# Reading an interface: a minibinder and a fungal glutaredoxin domain

Our starting design is a helical minibinder of 84 residues, and the predictions cannot say with confidence how it sits on its target, a glutaredoxin domain-containing protein from Fungi incertae sedis. Every structure and binding outcome here is computed, and none has been measured.

The target sequence: MPVKKLLLDLIQKNSTMVFSKSYCPFCNTAKKALSQHKYDFKALELDLEPNGDKIQAQLQALTGQTTVPNIFINQKHIGGCDALLKKLSLENV

The starting design: MSFAERLLRLLEREARAYAAKKPIFKEAAAQFVRQIARELRKGKSDEEAREIGRELYRRHRDQFRRILSVNPGAMDELERLLNQ

Here is the predicted structure of the unmutated complex.
Amino acid sequence: MPVKKLLLDLIQKNSTMVFSKSYCPFCNTAKKALSQHKYDFKALELDLEPNGDKIQAQLQALTGQTTVPNIFINQKHIGGCDALLKKLSLENV
Amino acid sequence: MSFAERLLRLLEREARAYAAKKPIFKEAAAQFVRQIARELRKGKSDEEAREIGRELYRRHRDQFRRILSVNPGAMDELERLLNQ
Repeated sequence: MPVKKLLLDLIQKNSTMVFSKSYCPFCNTAKKALSQHKYDFKALELDLEPNGDKIQAQLQALTGQTTVPNIFINQKHIGGCDALLKKLSLENV
Repeated sequence: MSFAERLLRLLEREARAYAAKKPIFKEAAAQFVRQIARELRKGKSDEEAREIGRELYRRHRDQFRRILSVNPGAMDELERLLNQ
């Protein structure tokens, strides 16, 4: 399916990939944390994408996560905002 | 109490419980409640506010689910309120 290929390409091409919604405060928290820790990241705003619902369904199938933000670093599924902030706090030395 | 007041009291209660469990998200939870409050004020009647609340729930379902994840039954309470 084209949507699955798009999803996997985004994850492969970007060292940090954030699947997001443009009005989500938890997504904004994750993006700020990434910027503060000097991560280059790409965000896809699912609420602004024509196929956002299909992409989110593929994310659920791939990862089991139904929520945003949905975050990948170096092609590894990190999880949501909780998981990211925990990971970054362990790097905060 | 009006619909808007009932919804916001529920959300304030649940956001407080959520922030107590996950302090790092205190500001994000507070921002969510303020966002909902701003939208509900656009309703000129209780019925308009109720329709706005239903649309906000459809649009922000995962955020509502996150905020209401601490207390059992909170999501059921929300859905009953929205569907009166």

Each mutant is made from the best design so far and compared with it. Mutations are always in the binder, and target residues are identified as such.

## 1. A28L

Binder A28, in helix 2, has no contacts we can trust while the pose is uncertain. A28L replaces its methyl group with a larger, branched hydrocarbon. Would this mutant improve on the starting design?

No, it is a predicted setback. The mutant has no reliable pose either, so contacts cannot explain the loss. We keep alanine.

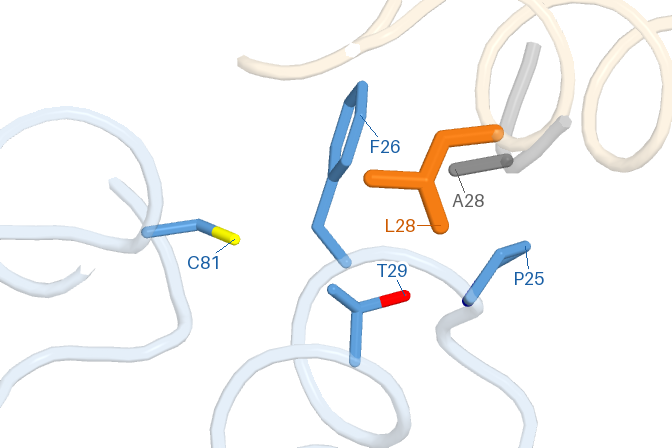
A28L near target P25, F26, T29 and C81, with the old side chain gray, the new one orange and target residues blue. Here and below, any dashes link polar atoms that lie close in one sampled model; the text goes by what most predictions agree on, which may be fewer bonds.

## 2. R66I

In helix 3, R66I exchanges a long, positive side chain, whose partners are unknown, for a compact hydrophobic one. Does it weaken the binder's hold on the target?

Yes, the predicted hold is reduced, and the placement stays uncertain. Arginine's charge or reach may matter, and isoleucine is also less at home in a helix. R66 stays.

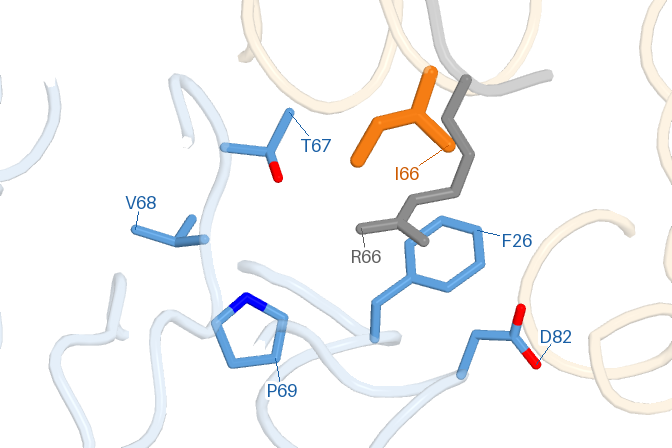
R66I with target F26, T67, V68, P69 and D82.

## 3. F25L, A28Y and D62Y

F25L removes an aromatic ring from the loop before helix 2, while A28Y and D62Y add rings to helices 2 and 3. None of the old residues has dependable contacts. Would this mutant lose grip?

Yes, its grip is expected to loosen, and we discard it. With three simultaneous mutations and no settled pose, we cannot assign the blame.

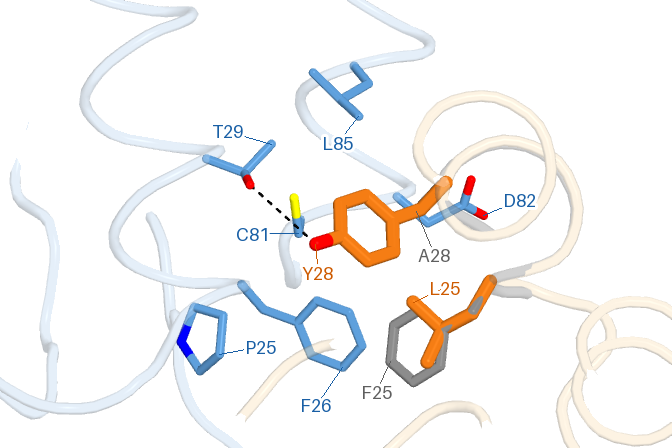
A28Y and F25L near target P25, F26, C81 and D82, with the old binder laid onto the new pose.

## 4. K22E, F25I and Q63F

In the loop, K22E reverses a charge and F25I trades a ring for a branched chain. In helix 3, Q63F turns an amide into an aromatic group. We cannot assign partners to any of these positions. Does binding go down?

Yes, predicted binding falls. No trustworthy pose emerges to tell us why, and all three mutations are dropped.

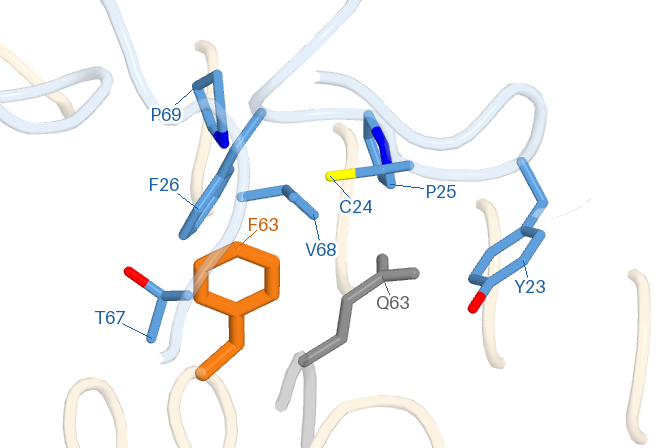
Q63F with target Y23, C24, P25, F26 and V68.

## 5. R66Q

R66Q keeps this helix 3 position polar but shortens it and removes the charge. The arginine's contacts are still undefined. Would switching to this mutant give us a better binder?

No, the prediction is a step backward, again without a clear pose. Both a hydrophobic and a neutral polar replacement fall short, which suggests that something particular to arginine is useful.

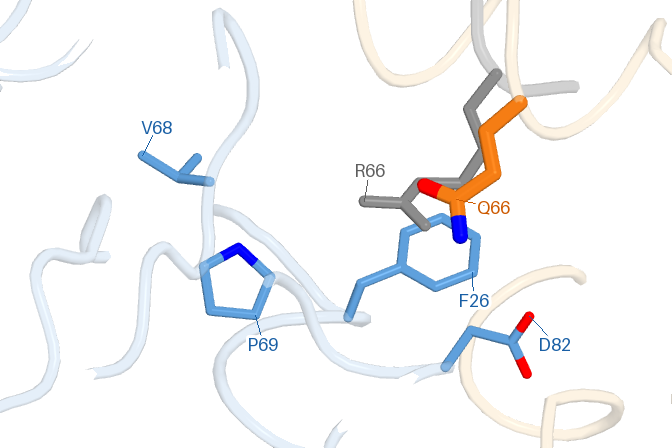
R66Q beside target F26, V68, P69 and D82.

## 6. A28V

A28V enlarges the helix 2 alanine, still without known partners, by less than leucine does. Does this more modest change reduce the hold?

Yes, the computed hold is weaker. The binder remains unplaced, so we can only infer a cause: the position may have little room, or may benefit from alanine's strong tendency to form helix.

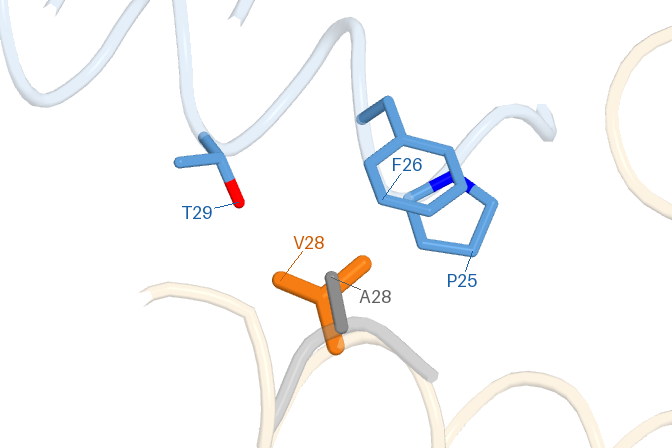
A28V beside target P25, F26 and T29.

## 7. D62N

Binder D62 lies in helix 3, with no contacts established. D62N preserves its approximate shape while removing its negative charge. Would the grip loosen?

Yes, it is predicted to loosen. The pose is still doubtful, but because the two side chains are so alike in size, the lost charge is a reasonable suspect. We keep aspartate.

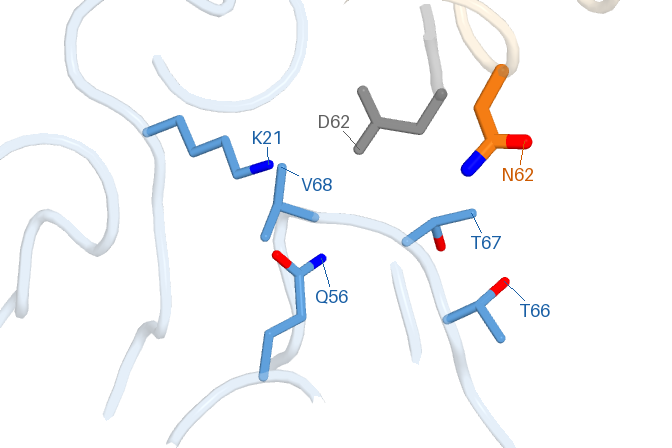
D62N with target K21, Q56, T66, T67 and V68.

## 8. K22M

K22M keeps a long, flexible side chain in the loop but takes away its positive tip. We cannot yet say what the lysine touches. Does binding drop?

Yes, modelled binding drops, with no convincing pose. A useful positive charge would fit both this result and the mutant containing K22E. Lysine stays.

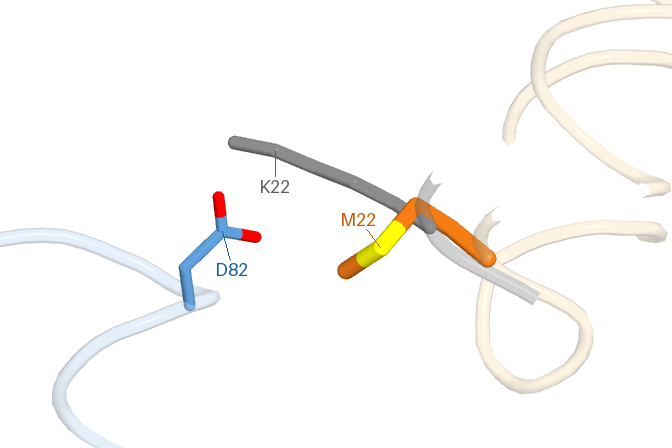
K22M beside target D82.

## 9. A28K

A28K puts a long, charged side chain in place of the helix 2 alanine, whose surroundings remain unresolved. Would it be an improvement on the best design so far?

No, it is a computed setback, and it too lacks a dependable pose. Leucine, valine and lysine each do worse on their own, so small size may be what counts here.

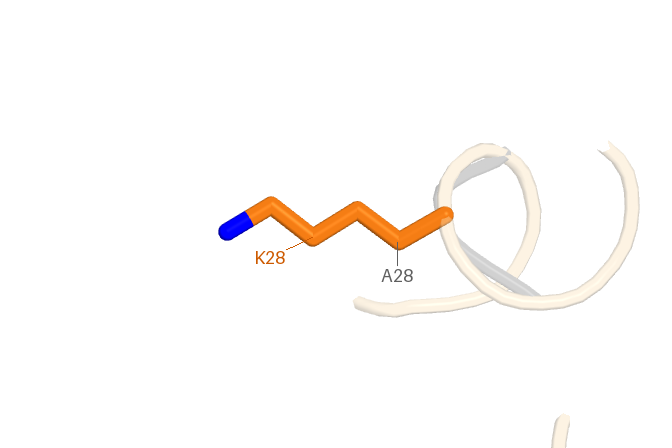
A28K, with the old binder laid onto the new pose and no target residue close enough to draw.

## 10. F25L, R66M and I67W

The loop mutation F25L now comes with R66M and I67W in helix 3, which remove a charge and add a bulky ring. The old contacts are all uncertain. Does this combination reduce the hold?

Yes, the predicted hold weakens, and the pose remains unresolved. Losing R66 would fit the earlier results, but this mutant isolates none of its mutations. We set it aside.

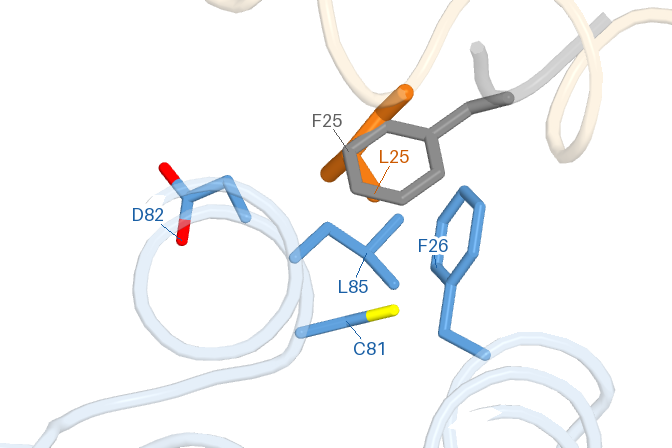
F25L with target F26, C81, D82 and L85.

## 11. Y18F

Binder Y18, in helix 1, has no assigned partner. Y18F removes its hydroxyl and leaves the ring. Would the mutant lose grip?

No, its predicted grip stays about the same. The hydroxyl seems to matter little, although neither design has a reliable pose. The starting design remains the best design so far.

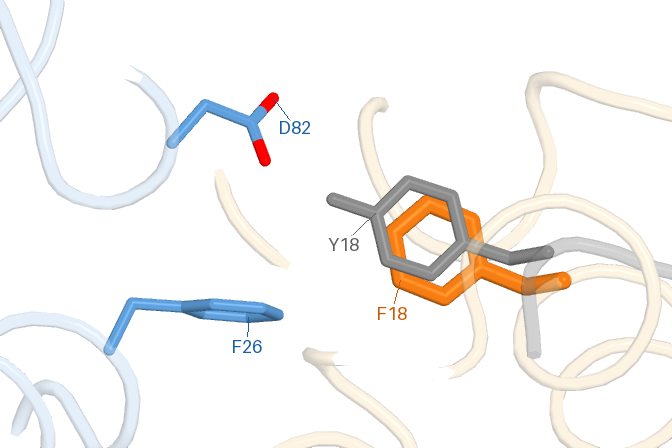
Y18F beside target F26 and D82.

## 12. D62V

D62V replaces the helix 3 aspartate, its contacts still unknown, with a small hydrophobic branch. Does binding go down?

Yes, it goes down in the prediction, with no firm placement to inspect. Valine and asparagine both lack the negative charge, which strengthens the case for keeping it.

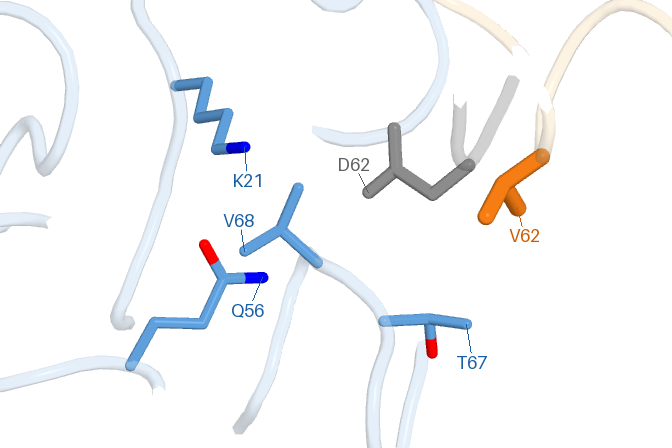
D62V with target K21, Q56, T67 and V68.

## 13. H60Q

Binder H60, also in helix 3, has no contacts we can assign. H60Q exchanges its imidazole ring for a flexible, neutral amide. Would adopting this mutant improve the design?

Yes, it is a large predicted improvement. The binder now takes a confident pose, with Q60 resting against target Y23. Glutamine may fit beside that ring more easily, or its greater helix preference may steady helix 3. Without a reliable earlier pose, we cannot distinguish these explanations. H60Q is carried forward.

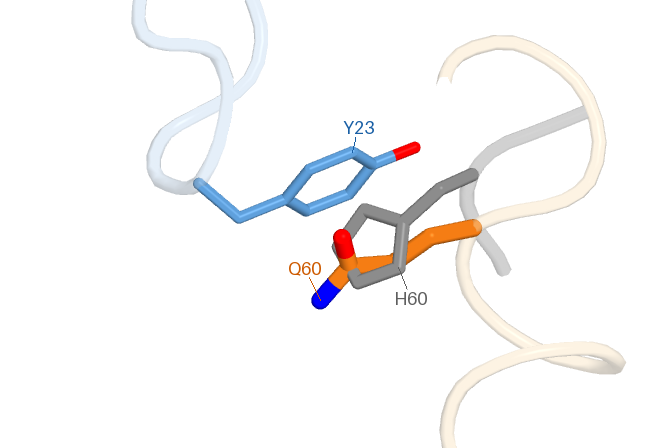
H60Q beside target Y23.

## 14. F25L

We can now see binder F25, in the loop, lying against target F26, C81 and D82. F25L, this time alone, makes it smaller while keeping it hydrophobic. Does that reduce the hold?

No, the predicted hold becomes much firmer. L25 meets the same target residues, and binder K22 gains a salt bridge to target D82, although binder A28 loses its contact with target P25. Leucine may let the loop settle more comfortably.

Notice that F25L also appears in two losing mutants. Their other mutations, or the absence of H60Q, may mask its value. We keep it alongside H60Q.

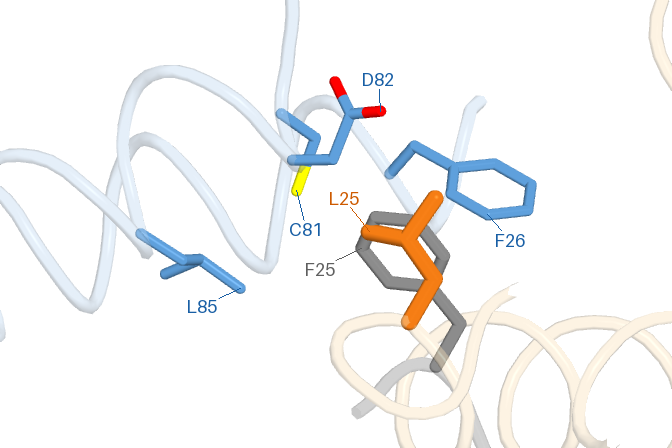
F25L among target F26, C81, D82 and L85.

## 15. M1S, Q35N and I52R

Binder M1, at the start of the chain, and I52, in helix 3, make no persistent contact with the target. Q35, in helix 2, only grazes target Y23 and P25. M1S and I52R make their positions more polar, and Q35N shortens an amide side chain. Would this mutant lose grip?

No, its grip is expected to tighten. S1 and R52 still have no regular target partners, and N35 just brushes target P25. These contacts do not explain the gain, and no single mutation can take the credit. All three are carried forward.

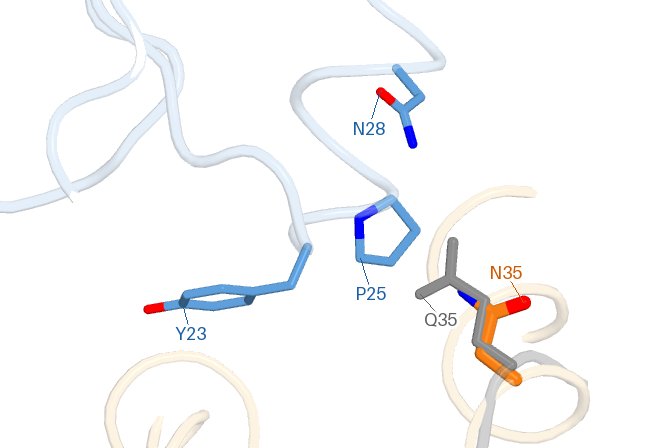
Q35N with target Y23, P25 and N28.

## 16. R66K

Binder R66 lies against target F26 and makes a hydrogen bond to the backbone of target V68. R66K preserves the positive charge at this helix 3 position. Does binding fall?

Yes, predicted binding falls sharply. K66 keeps those interactions and also touches target T67, but contacts disappear elsewhere. Binder I24 leaves target K86, binder F32 leaves target P25, and binder D62 loses its hydrogen bond to target Y23.

Arginine's longer reach and broad, flat guanidinium group may set the angle of the whole binder, which would also fit the losses with isoleucine and glutamine. We keep R66.

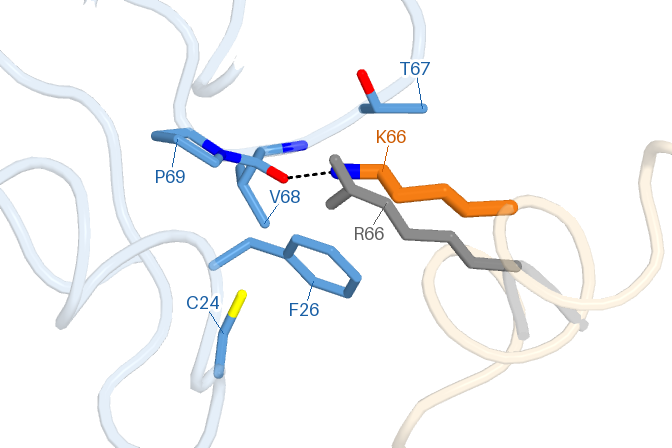
R66K with target C24, F26, T67, V68 and P69.

## 17. R59K

R59K makes the same substitution earlier in helix 3, where the arginine only skims target Y23. Would this mutant improve on the best design so far?

No, it is predicted to be a sideways move. K59 skims the same tyrosine, so the exact shape of this side chain probably matters little at the edge of the interface. The mutation is not carried forward.

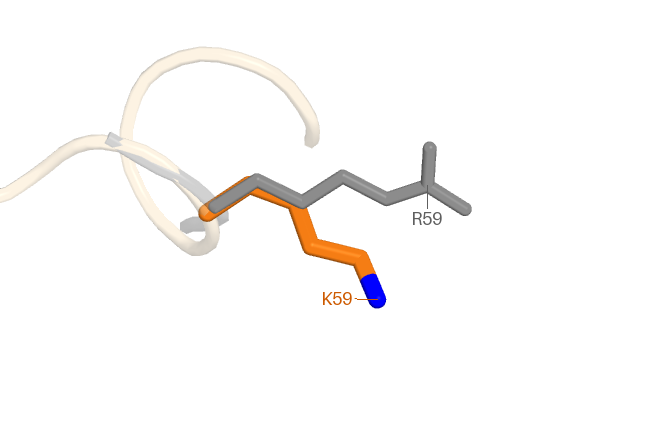
R59K, with no target residue close enough to draw.

## 18. Y18D, D62N and Q63N

Binder Y18, in helix 1, rests on target F26. In helix 3, D62 forms a salt bridge with target K21 and both touches and hydrogen-bonds to target Y23, while Q63 sits against target Y23 and C24. Y18D replaces a ring with an acid, D62N removes a charge, and Q63N shortens a side chain. Do they reduce the hold?

Yes, the predicted hold is greatly reduced, and the binder can no longer be placed with confidence. Packing and charge pairing probably suffer together. D62N alone is harmful in the starting design, but we cannot divide up the loss here. The mutant is discarded.

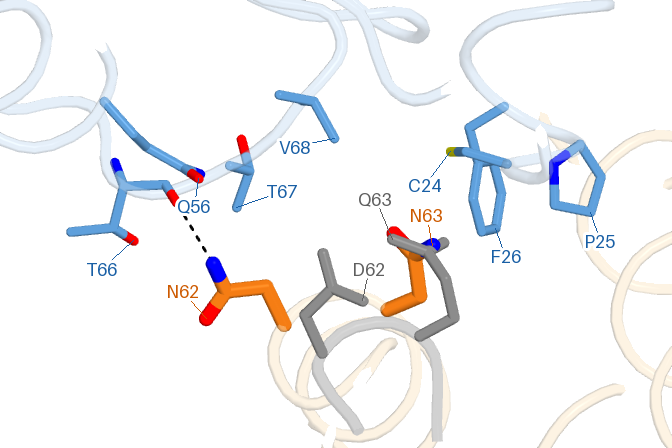
D62N and Q63N with target C24, P25, F26, T67 and V68.

## What this target wants from a binder

The best design overall is mutant 15, which carries M1S, F25L, Q35N, I52R and H60Q. It is predicted to bind far better than the starting design, with a confidently modelled interface.

Its sequence: SSFAERLLRLLEREARAYAAKKPILKEAAAQFVRNIARELRKGKSDEEARERGRELYRRQRDQFRRILSVNPGAMDELERLLNQ

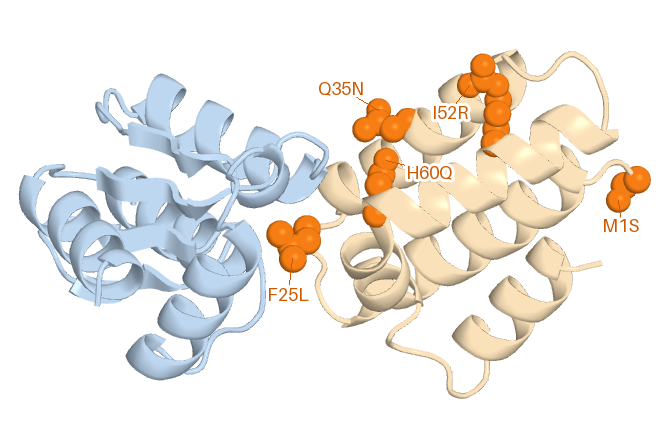
The final complex, with the target pale blue, the binder pale orange and the side chains that differ from the start as orange spheres.

The predictions favor a binder that surrounds target F26, here with Y18, L25, A28, R66 and I67. They prefer leucine to phenylalanine at binder position 25, a small alanine at 28, and specifically arginine at 66. An aromatic ring seems advisable at 18, though its removal is never tested alone.

Around target Y23, they favor glutamine over histidine at binder position 60, and a negative aspartate at 62 that can also pair with target K21. Binder K22 supplies the opposite charge for target D82. The rest of the interface comes from binder Q63 against target Y23 and C24, binder Q31 and F32 against target P25, and binder I24 against target D82, L85 and K86. No mutant isolates what those positions need.

The predictions argue against enlarging binder A28, neutralizing K22 or D62, or replacing R66, even with lysine. They tolerate lysine for arginine at peripheral position 59, but beside target F26 they favor the shape of arginine as well as its charge.